The starting design was a helical minibinder of 66 residues that lay against a GNAT family N-acetyltransferase from Gammaproteobacteria. All structures and binding outcomes described here were computed, and none was measured experimentally.

Target sequence: MELSFTNQAPNVDEFMLLRAKIGWKNPESTMVKKSLDNSIFHVCVYVESQLVGYGRIVGDGAMYFYLQDIIIDPDYQSHGIGKAVMQKIELFLADNAVSGATIALLAAYGKEEFYAKFGYSSRTGRPLGLGMCKFVA

Starting binder sequence: MSEEEEAAEYFRAAEEAAAEEGNEDLQDPIDFVQAEAAERGLSNAEAERRLRRMLRLQFPDWFERR

Computed backbone of the complex, before any changes:
């Protein structure tokens, strides 16, 4: 199996398809397009012409870097794709997130240990507060 | 010692540390940078600089002790 990597944003349809495969709901395609256009980094993994892995960073490119949509096609698990996506993200961060920057994510349930392998720590409420989020309906 | 020889020693030392600690996670950025260096034609010195940045970010406690 040969993997092909690109930093070009995926097209909206293939990105929405990948999200749907892992059970995530998609907003309208125009919102997805805007979101992809405003991301500062993409990594896409293809097997032939099929998007099978993805990850992105949103943020200001200086003080705040937020990881989102780290997604591996369920049919392509156990091929090291998630690790490969994360290492490409980490290389970008090593080159662009200088001292003083904050790198953050909200892990999917049960994925905390995966991210811990790359140096991410859960905030426990002390000394720093817990992560907070709100879902707009 | 030349910059290239120092870089080669850095990679060897990092691989030994990964093996001695039985830490596959530490080996992962080593493998990634070696593959990238071969693909892009990076010198050992350029590859070492990338590895150091990645290890500092991913394994800061280990990096501080080296």
């Amino acid at each position: 199996m040969e993997l092909s990597f690109t930093n070009q944003a995926p097209n909206v349809d293939e990105f929405m398809l990948l999200r749907a495969k892992i059970g995530w709901k998609n907003p309208e395609s125009t919102m997805v397009k805007k979101s992809l256009d405003n991301s500062i980094f993409h990594v896409c993994v293809y097997v032939e012409s099929q998007l099978v892995g993805y990850g992105r960073i949103v943020g200001d490119g200086a003080m705040y870097f937020y990881l989102q949509d780290i997604i591996i096609d369920p049919d392509y698990q156990s091929h090291g794709i998630g690790k490969a996506v994360m290492q490409k993200i980490e290389l970008f961060l090593a080159d662009n997130a200088v001292s003083g920057a904050t790198i953050a994510l909200l892990a999917a349930y049960g994925k905390e240990e995966f991210y811990a392998k790359f140096g991410y720590s859960s905030r426990t409420g002390r000394p720093l507060g817990l992560g907070m989020c709100k879902f707009v309906a | 010692m030349s910059e290239e020889e120092e870089a080669a020693e850095y990679f060897r030392a990092a691989e030994e540390a990964a093996a001695e600690e039985g830490n596959e996670d530490l080996q992962d950025p080593i493998d990634f940078v070696q593959a990238e260096a071969a693909e892009r034609g990076l010198s050992n010195a350029e590859a070492e600089r990338r590895l150091r940045r990645m290890l500092r970010l991913q394994f800061p406690d280990w990096f501080e002790r080296r």

The binder met a largely helical surface with its second and third helices. From helix 2, Asp25 touched target Lys117, Asp28 formed a salt bridge with target Lys83, and Phe32 rested on target Gln87, Lys88 and Leu91. From helix 3, Arg53 lay against target Ala94 and paired with target Asp95, Met54 covered target Gln87, Glu90 and Leu91, and Leu57 sat against target Leu93, Ala94 and Ile103. Binder Gln58 hydrogen-bonded to target Gln87 and contacted target Glu90 and Phe118.

Each candidate was made by mutating the baseline, the best binder up to that point.

## Candidate 1: position 25

Mutating aspartate 25 to alanine left predicted affinity essentially unchanged, and the starting design remained the baseline. Alanine touched target Lys117 as aspartate had, suggesting that the carboxylate contributed little despite the nearby positive charge.

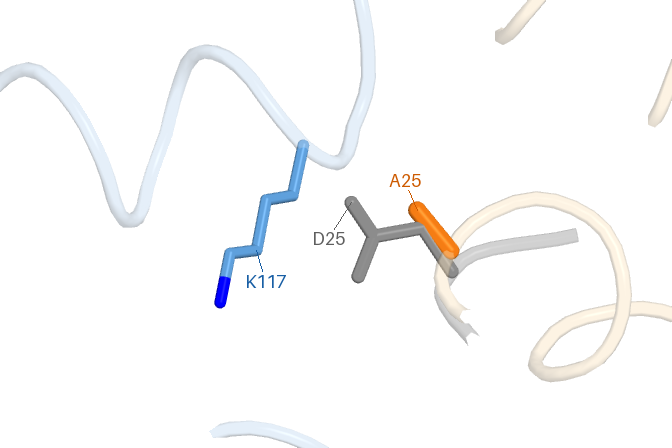
Aspartate 25 to alanine beside target Lys117, with the old side chain in gray, the new one in orange and the target in blue. Here and below, any dashes link polar atoms that lie close in one sampled model; the text follows the consensus of the predictions, so the two can differ.

## Candidate 2: positions 25, 28, 50 and 58

Combining aspartate 25 to glutamate, aspartate 28 to leucine, arginine 50 to lysine and glutamine 58 to tyrosine put the binder far behind in the prediction. It could not be placed reliably on the target. Leucine could not reproduce the salt bridge to target Lys83, and tyrosine may have been too bulky beside target Gln87, Glu90 and Phe118, but neither effect was isolated.

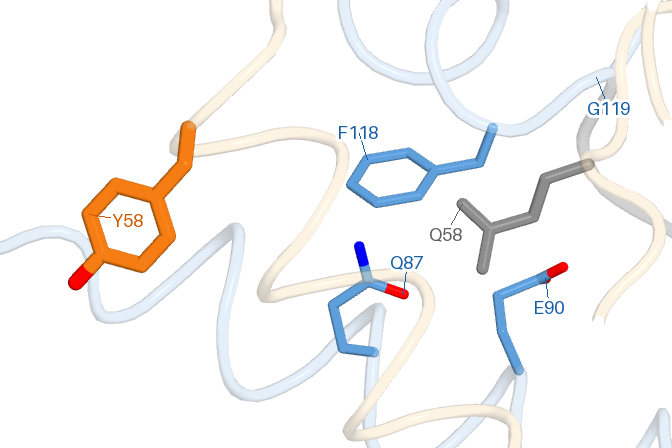
Glutamine 58 to tyrosine, overlaid on the baseline pose, with target Gln87, Glu90, Phe118 and Gly119.

## Candidate 3: positions 32, 50, 57 and 58

Together, phenylalanine 32 to histidine, arginine 50 to proline, leucine 57 to arginine and glutamine 58 to tyrosine were predicted to destabilize the complex severely. No dependable binding geometry emerged. Plausible causes included a proline within helix 3, a more polar ring over target Leu91, and a charge where leucine had met the nonpolar target residues Leu93 and Ile103.

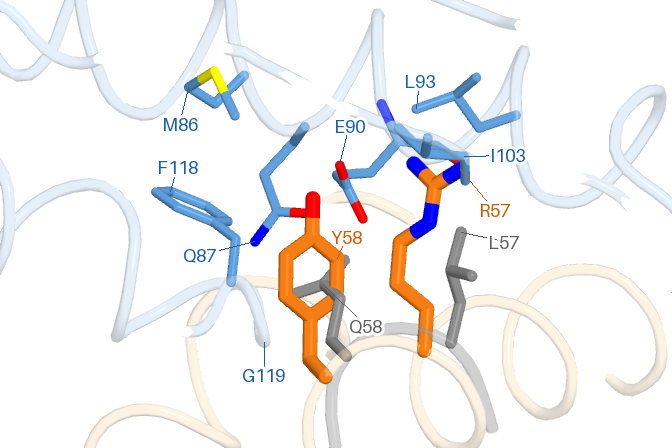
Glutamine 58 to tyrosine and leucine 57 to arginine, overlaid on the baseline pose, near target Gln87, Glu90, Leu93, Ile103 and Phe118.

## Candidate 4: position 57

With leucine 57 to isoleucine alone, predicted affinity decreased sharply. Leucine had fitted against target Leu93, Ala94 and Ile103, whereas the mutant's position on the target was uncertain. The two side chains have the same size, but isoleucine branches closer to the backbone and is less favorable in a helix. The site therefore appeared to depend on shape as well as hydrophobicity.

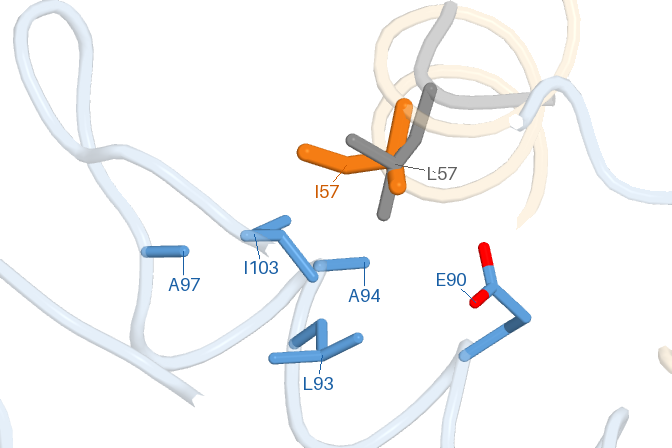
Leucine 57 to isoleucine among target Glu90, Leu93, Ala94, Ala97 and Ile103.

## Candidate 5: positions 25, 29, 32 and 53

A candidate carrying aspartate 25 to tryptophan, proline 29 to asparagine, phenylalanine 32 to asparagine and arginine 53 to phenylalanine came out far behind in the prediction. Its contacts were too uncertain to interpret. It had given up both the ring over target Leu91 and the charge paired with target Asp95, and either loss could have contributed.

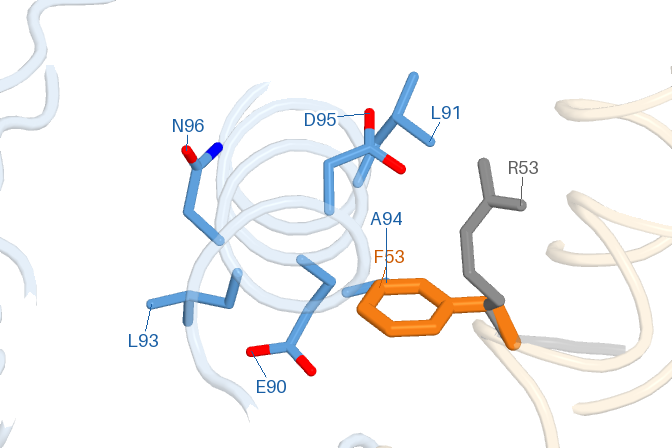
Arginine 53 to phenylalanine, overlaid on the baseline pose, near target Leu91, Ala94 and Asp95.

## Candidate 6: position 28

Changing aspartate 28 to glutamine decreased predicted affinity. Aspartate had formed a salt bridge with target Lys83, and the mutant had no well-defined placement. A neutral amide can accept a hydrogen bond from lysine but offers no opposite charge, so the ion pair probably helped to locate helix 2.

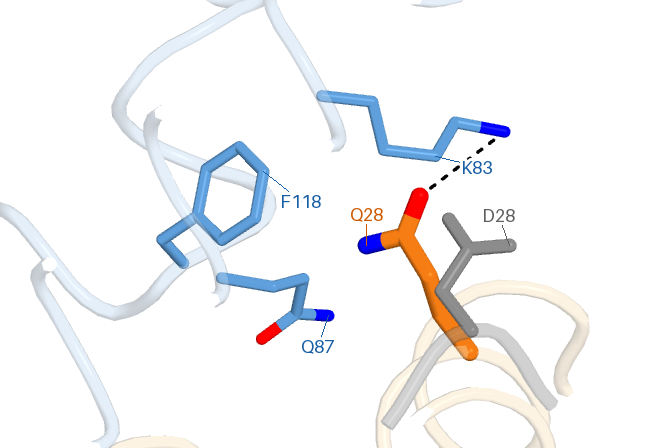
Aspartate 28 to glutamine with target Lys83, Gln87 and Phe118.

## Candidate 7: position 29

Proline 29 to threonine came out ahead in the prediction and entered the baseline. Both residues only grazed target Gln87, and binder Gln58 actually lost its hydrogen bond to that residue and its contact with target Glu90. The contacts thus did not explain the gain. Threonine may instead have steadied helix 2 by supplying the backbone amide hydrogen that proline lacks.

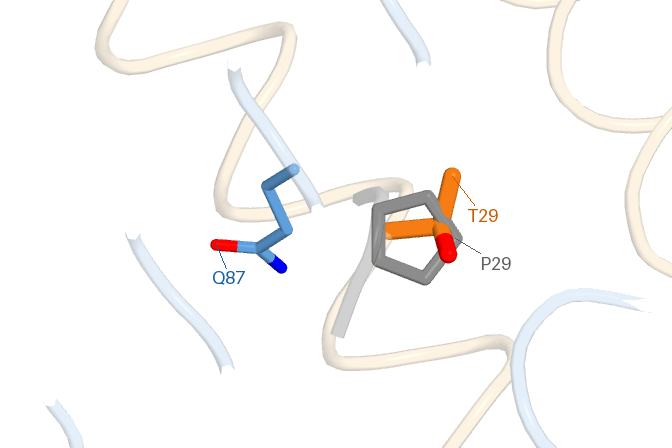
Proline 29 to threonine beside target Gln87.

## Candidate 8: position 28

On the new baseline, aspartate 28 to lysine was predicted to destabilize the complex strongly. Aspartate had paired with target Lys83 and made a backbone hydrogen bond with target Gln87, but the mutant could not be positioned with confidence. Reversing the charge presumably turned attraction into repulsion, consistent with the milder penalty for neutral glutamine.

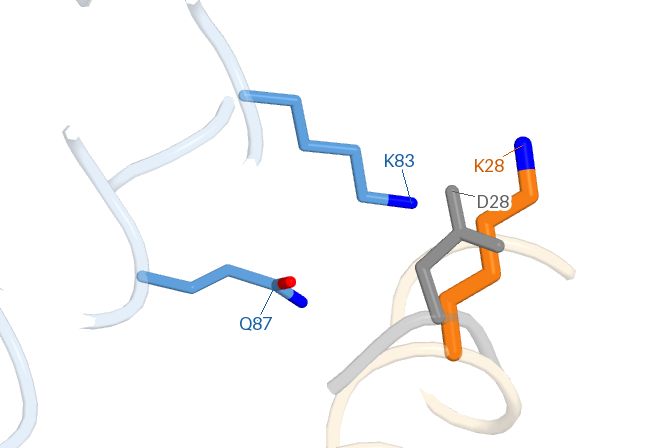
Aspartate 28 to lysine with target Lys83 and Gln87.

## Candidate 9: position 50

Mutating arginine 50 to leucine greatly increased predicted affinity, and Leu50 joined Thr29 in the baseline. In the preceding baseline, arginine had lain against target Leu91 and formed a salt bridge with target Asp95. Leucine kept only the nonpolar contact, while binder Arg40 now reached both of those target residues and took over the salt bridge. Binder Arg53 gained a hydrogen bond to the backbone of target Ala94, although Phe32 lost contact with target Lys88.

The likely benefit was a better division of labor, with a compact hydrocarbon covering the target's leucine and another arginine satisfying its aspartate.

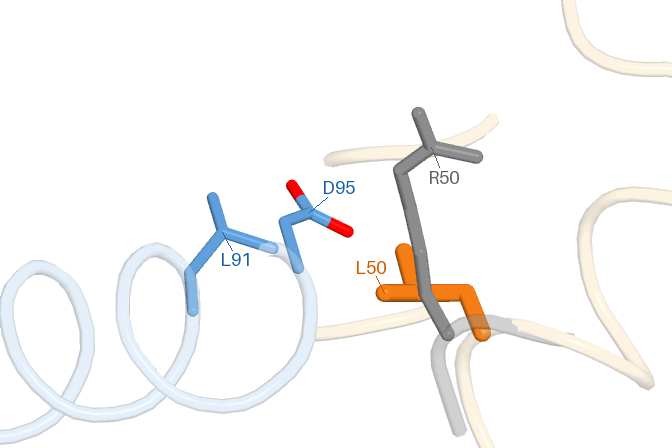
Arginine 50 to leucine with target Leu91 and Asp95.

## Candidate 10: position 40

Arginine 40 to valine fell far behind in the prediction. Arginine had contacted target Leu91 and paired with target Asp95, whereas valine made no persistent contact. Binder Gln58 also shifted, regaining target Glu90 but losing a hydrogen bond it had been making to the backbone of target Lys117. Valine was probably too short to reach the target, although length, charge and helix preference all changed at once.

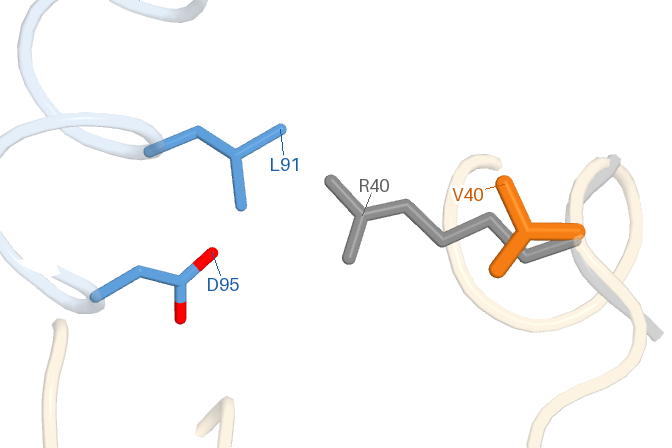
Arginine 40 to valine with target Leu91 and Asp95.

## Candidate 11: positions 33, 44, 58 and 63

Valine 33 to methionine, asparagine 44 to aspartate, glutamine 58 to methionine and phenylalanine 63 to tryptophan were jointly predicted to stabilize the complex, and all four were carried forward. Met33 reached target Leu91, which valine had not. Met58 kept the contact with target Phe118, added target Glu90, and exchanged the hydrogen bond to target Lys117 for one between its own backbone and that of target Gly119. Positions 44 and 63 stayed off the interface.

Elsewhere, binder Arg49 replaced Arg40 and Arg53 as the salt-bridge partner of target Asp95, which Leu50 now touched as well. Binder Phe32 regained target Lys88, while Asp28 lost its close packing with target Lys83 but kept the ion pair. Broader nonpolar coverage by the methionines was a reasonable explanation, though no single mutation could be credited.

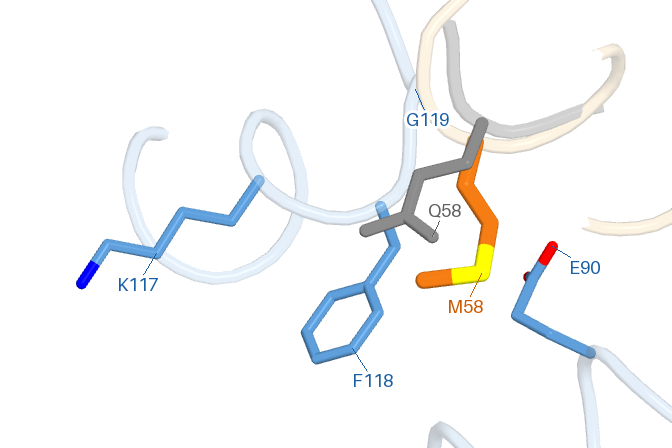
Glutamine 58 to methionine with target Glu90, Lys117, Phe118 and Gly119.

## Candidate 12: positions 6, 8, 58 and 64

Glutamate 6 to lysine, alanine 8 to arginine, methionine 58 to glutamine and glutamate 64 to alanine together came out level in the prediction and were not adopted. Of these positions, only 58 touched the target. Glutamine retained the contacts with target Glu90 and Phe118 and hydrogen-bonded to target Gln87 instead of Gly119. Unless the other mutations masked a loss, methionine here was not essential to the preceding gain.

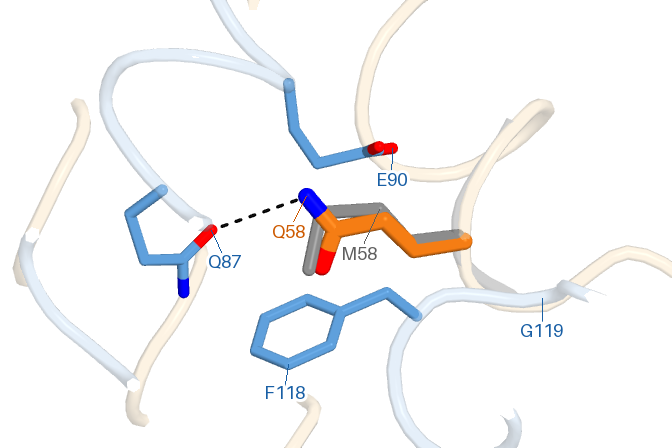
Methionine 58 to glutamine with target Gln87, Glu90, Phe118 and Gly119.

## Candidate 13: position 4

After glutamate 4 to alanine, predicted affinity held steady and the baseline was kept. Neither residue engaged the target from this position in helix 1, which probably made the charge dispensable.

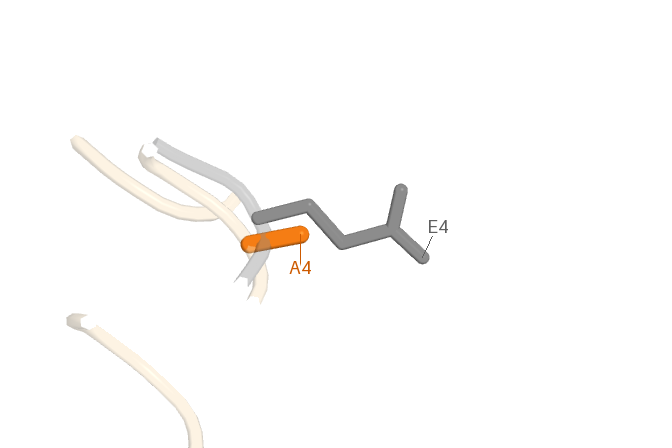
Glutamate 4 to alanine, with no target residue near enough to be drawn.

## Candidate 14: position 59

Phenylalanine 59 to methionine was predicted to destabilize the complex. This loop residue had only brushed target Lys117, and methionine made no lasting contact. Binder Met33 also lost its contact with target Leu91, hinting that the ring helped to hold the binder's own helices in place.

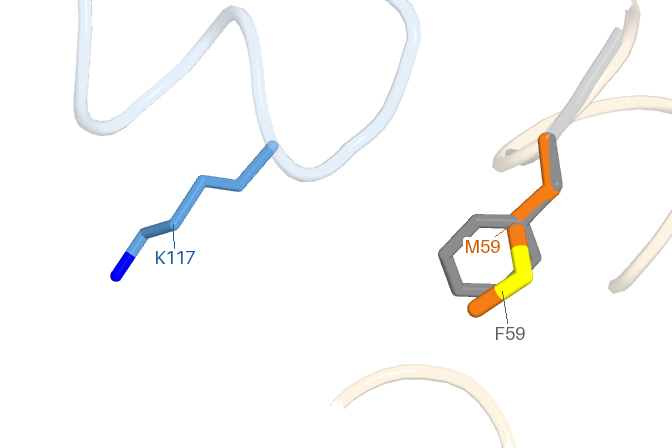
Phenylalanine 59 to methionine near target Lys117.

## Candidate 15: position 6

Tested alone, glutamate 6 to lysine made no appreciable difference to predicted affinity and was not retained. Neither side chain contacted the target. The contrast with position 28 suggested that the cost of a charge reversal depended on having a charged partner nearby.

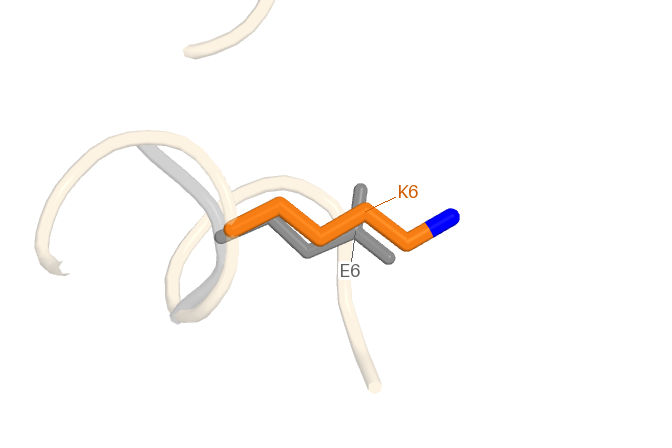
Glutamate 6 to lysine, with no target residue within drawing range.

## Candidate 16: positions 39, 40, 50 and 59

With glutamate 39 to aspartate, arginine 40 to glutamate, leucine 50 to serine and phenylalanine 59 to isoleucine, predicted affinity decreased steeply. No trustworthy arrangement of the complex was obtained. Arg40 and Leu50 had both covered target Leu91; a small polar serine would cover it poorly, and glutamate might repel target Asp95. Positions 39 and 59 had only skimmed the target, although removing the Phe59 ring had already proved costly.

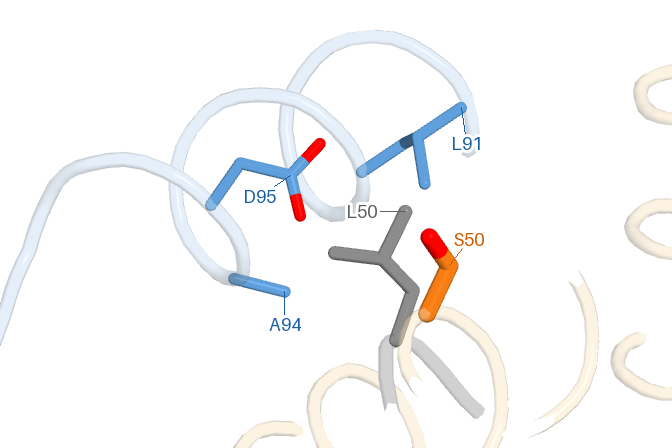
Leucine 50 to serine with target Leu91, Ala94 and Asp95.

## Candidate 17: position 32

Phenylalanine 32 to tyrosine came out behind in the prediction. The ring still rested on target Gln87, Lys88 and Leu91, but binder Met33 no longer reached that leucine. The added hydroxyl may have disturbed neighboring side chains or been costly to shield from water.

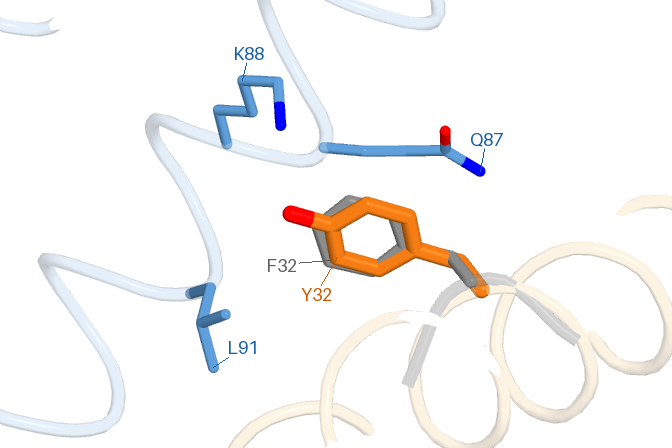
Phenylalanine 32 to tyrosine with target Gln87, Lys88 and Leu91.

## Candidate 18: positions 36, 39, 50 and 59

The combination of glutamate 36 to serine, glutamate 39 to aspartate, leucine 50 to tyrosine and phenylalanine 59 to methionine was predicted to destabilize the complex greatly. Tyr50 preserved the contacts with target Leu91 and Asp95 and added a hydrogen bond to the latter. Ser36, however, lost glutamate's salt bridge to target Lys88 and most of its contact with target Leu91, while Asp39 and Met59 stood clear of the target. Binder Met33 and Arg49 also parted from target Leu91 and Asp95, respectively. The new hydrogen bond apparently could not offset these losses, though tyrosine's own effect remained unknown.

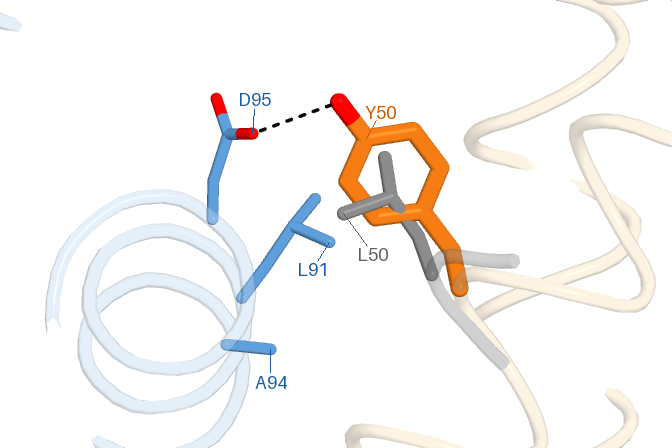
Leucine 50 to tyrosine with target Leu91, Ala94 and Asp95.

## Candidate 19: position 32

Mutating phenylalanine 32 to valine caused a large decrease in predicted affinity. Where the ring had spanned target Gln87, Lys88 and Leu91, valine scarcely reached the glutamine and leucine. Binder Met33 lost target Leu91, and binder Glu36 and Arg49 lost their salt bridges, although Arg40 paired again with target Asp95. The broad ring seemed to support the surrounding interface as well as its own contacts.

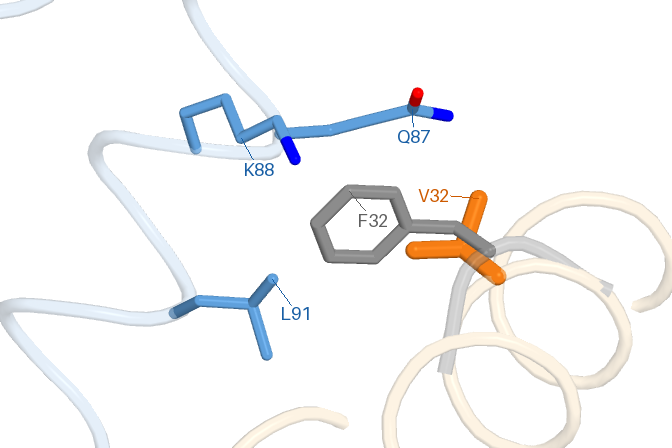
Phenylalanine 32 to valine with target Gln87, Lys88 and Leu91.

## The final design and the target's preferences

Candidate 11 was the best design overall and came out far ahead of the start in the prediction, with a confidently modelled interface. It differed from the start by Thr29, Met33, Asp44, Leu50, Met58 and Trp63.

Final binder sequence: MSEEEEAAEYFRAAEEAAAEEGNEDLQDTIDFMQAEAAERGLSDAEAERLLRRMLRLMFPDWWERR

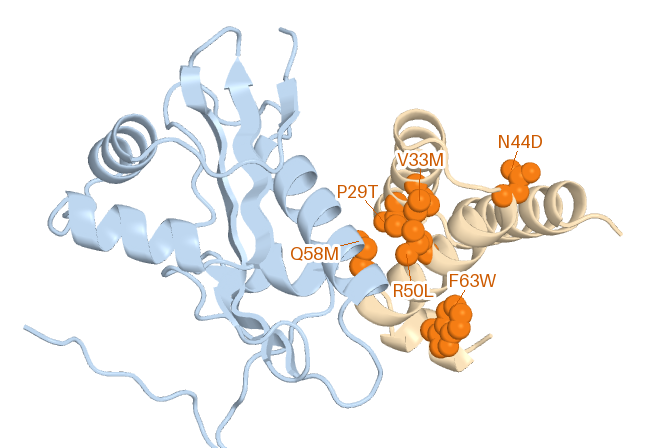
The final complex, with the target in pale blue, the binder in pale orange and the side chains that differ from the start as orange spheres.

The predictions favored a binder that surrounded target Leu91 with nonpolar groups: phenylalanine at 32 and leucine at 50, accompanied by Met33, Met54 and the long side chains of Glu36 and Arg40. Beside this cluster, position 57 called for leucine against target Leu93 and Ala94, while position 58 appeared to accept methionine or glutamine against target Glu90 and Phe118. Complementary charges lined the edge. The best supported was Asp28 opposite target Lys83, alongside Glu36 opposite target Lys88 and an arginine within reach of target Asp95. At the margins, threonine was preferred to proline at 29 and phenylalanine to methionine at 59, whereas the tested positions in helix 1 were tolerant.

The predictions disfavored neutralizing or reversing the charge at binder position 28, shortening Arg40 to valine, and shrinking the ring at 32. Even conservative substitutions, tyrosine at 32 and especially isoleucine at 57, lowered predicted affinity, suggesting that this surface required nonpolar side chains of closely matched shape.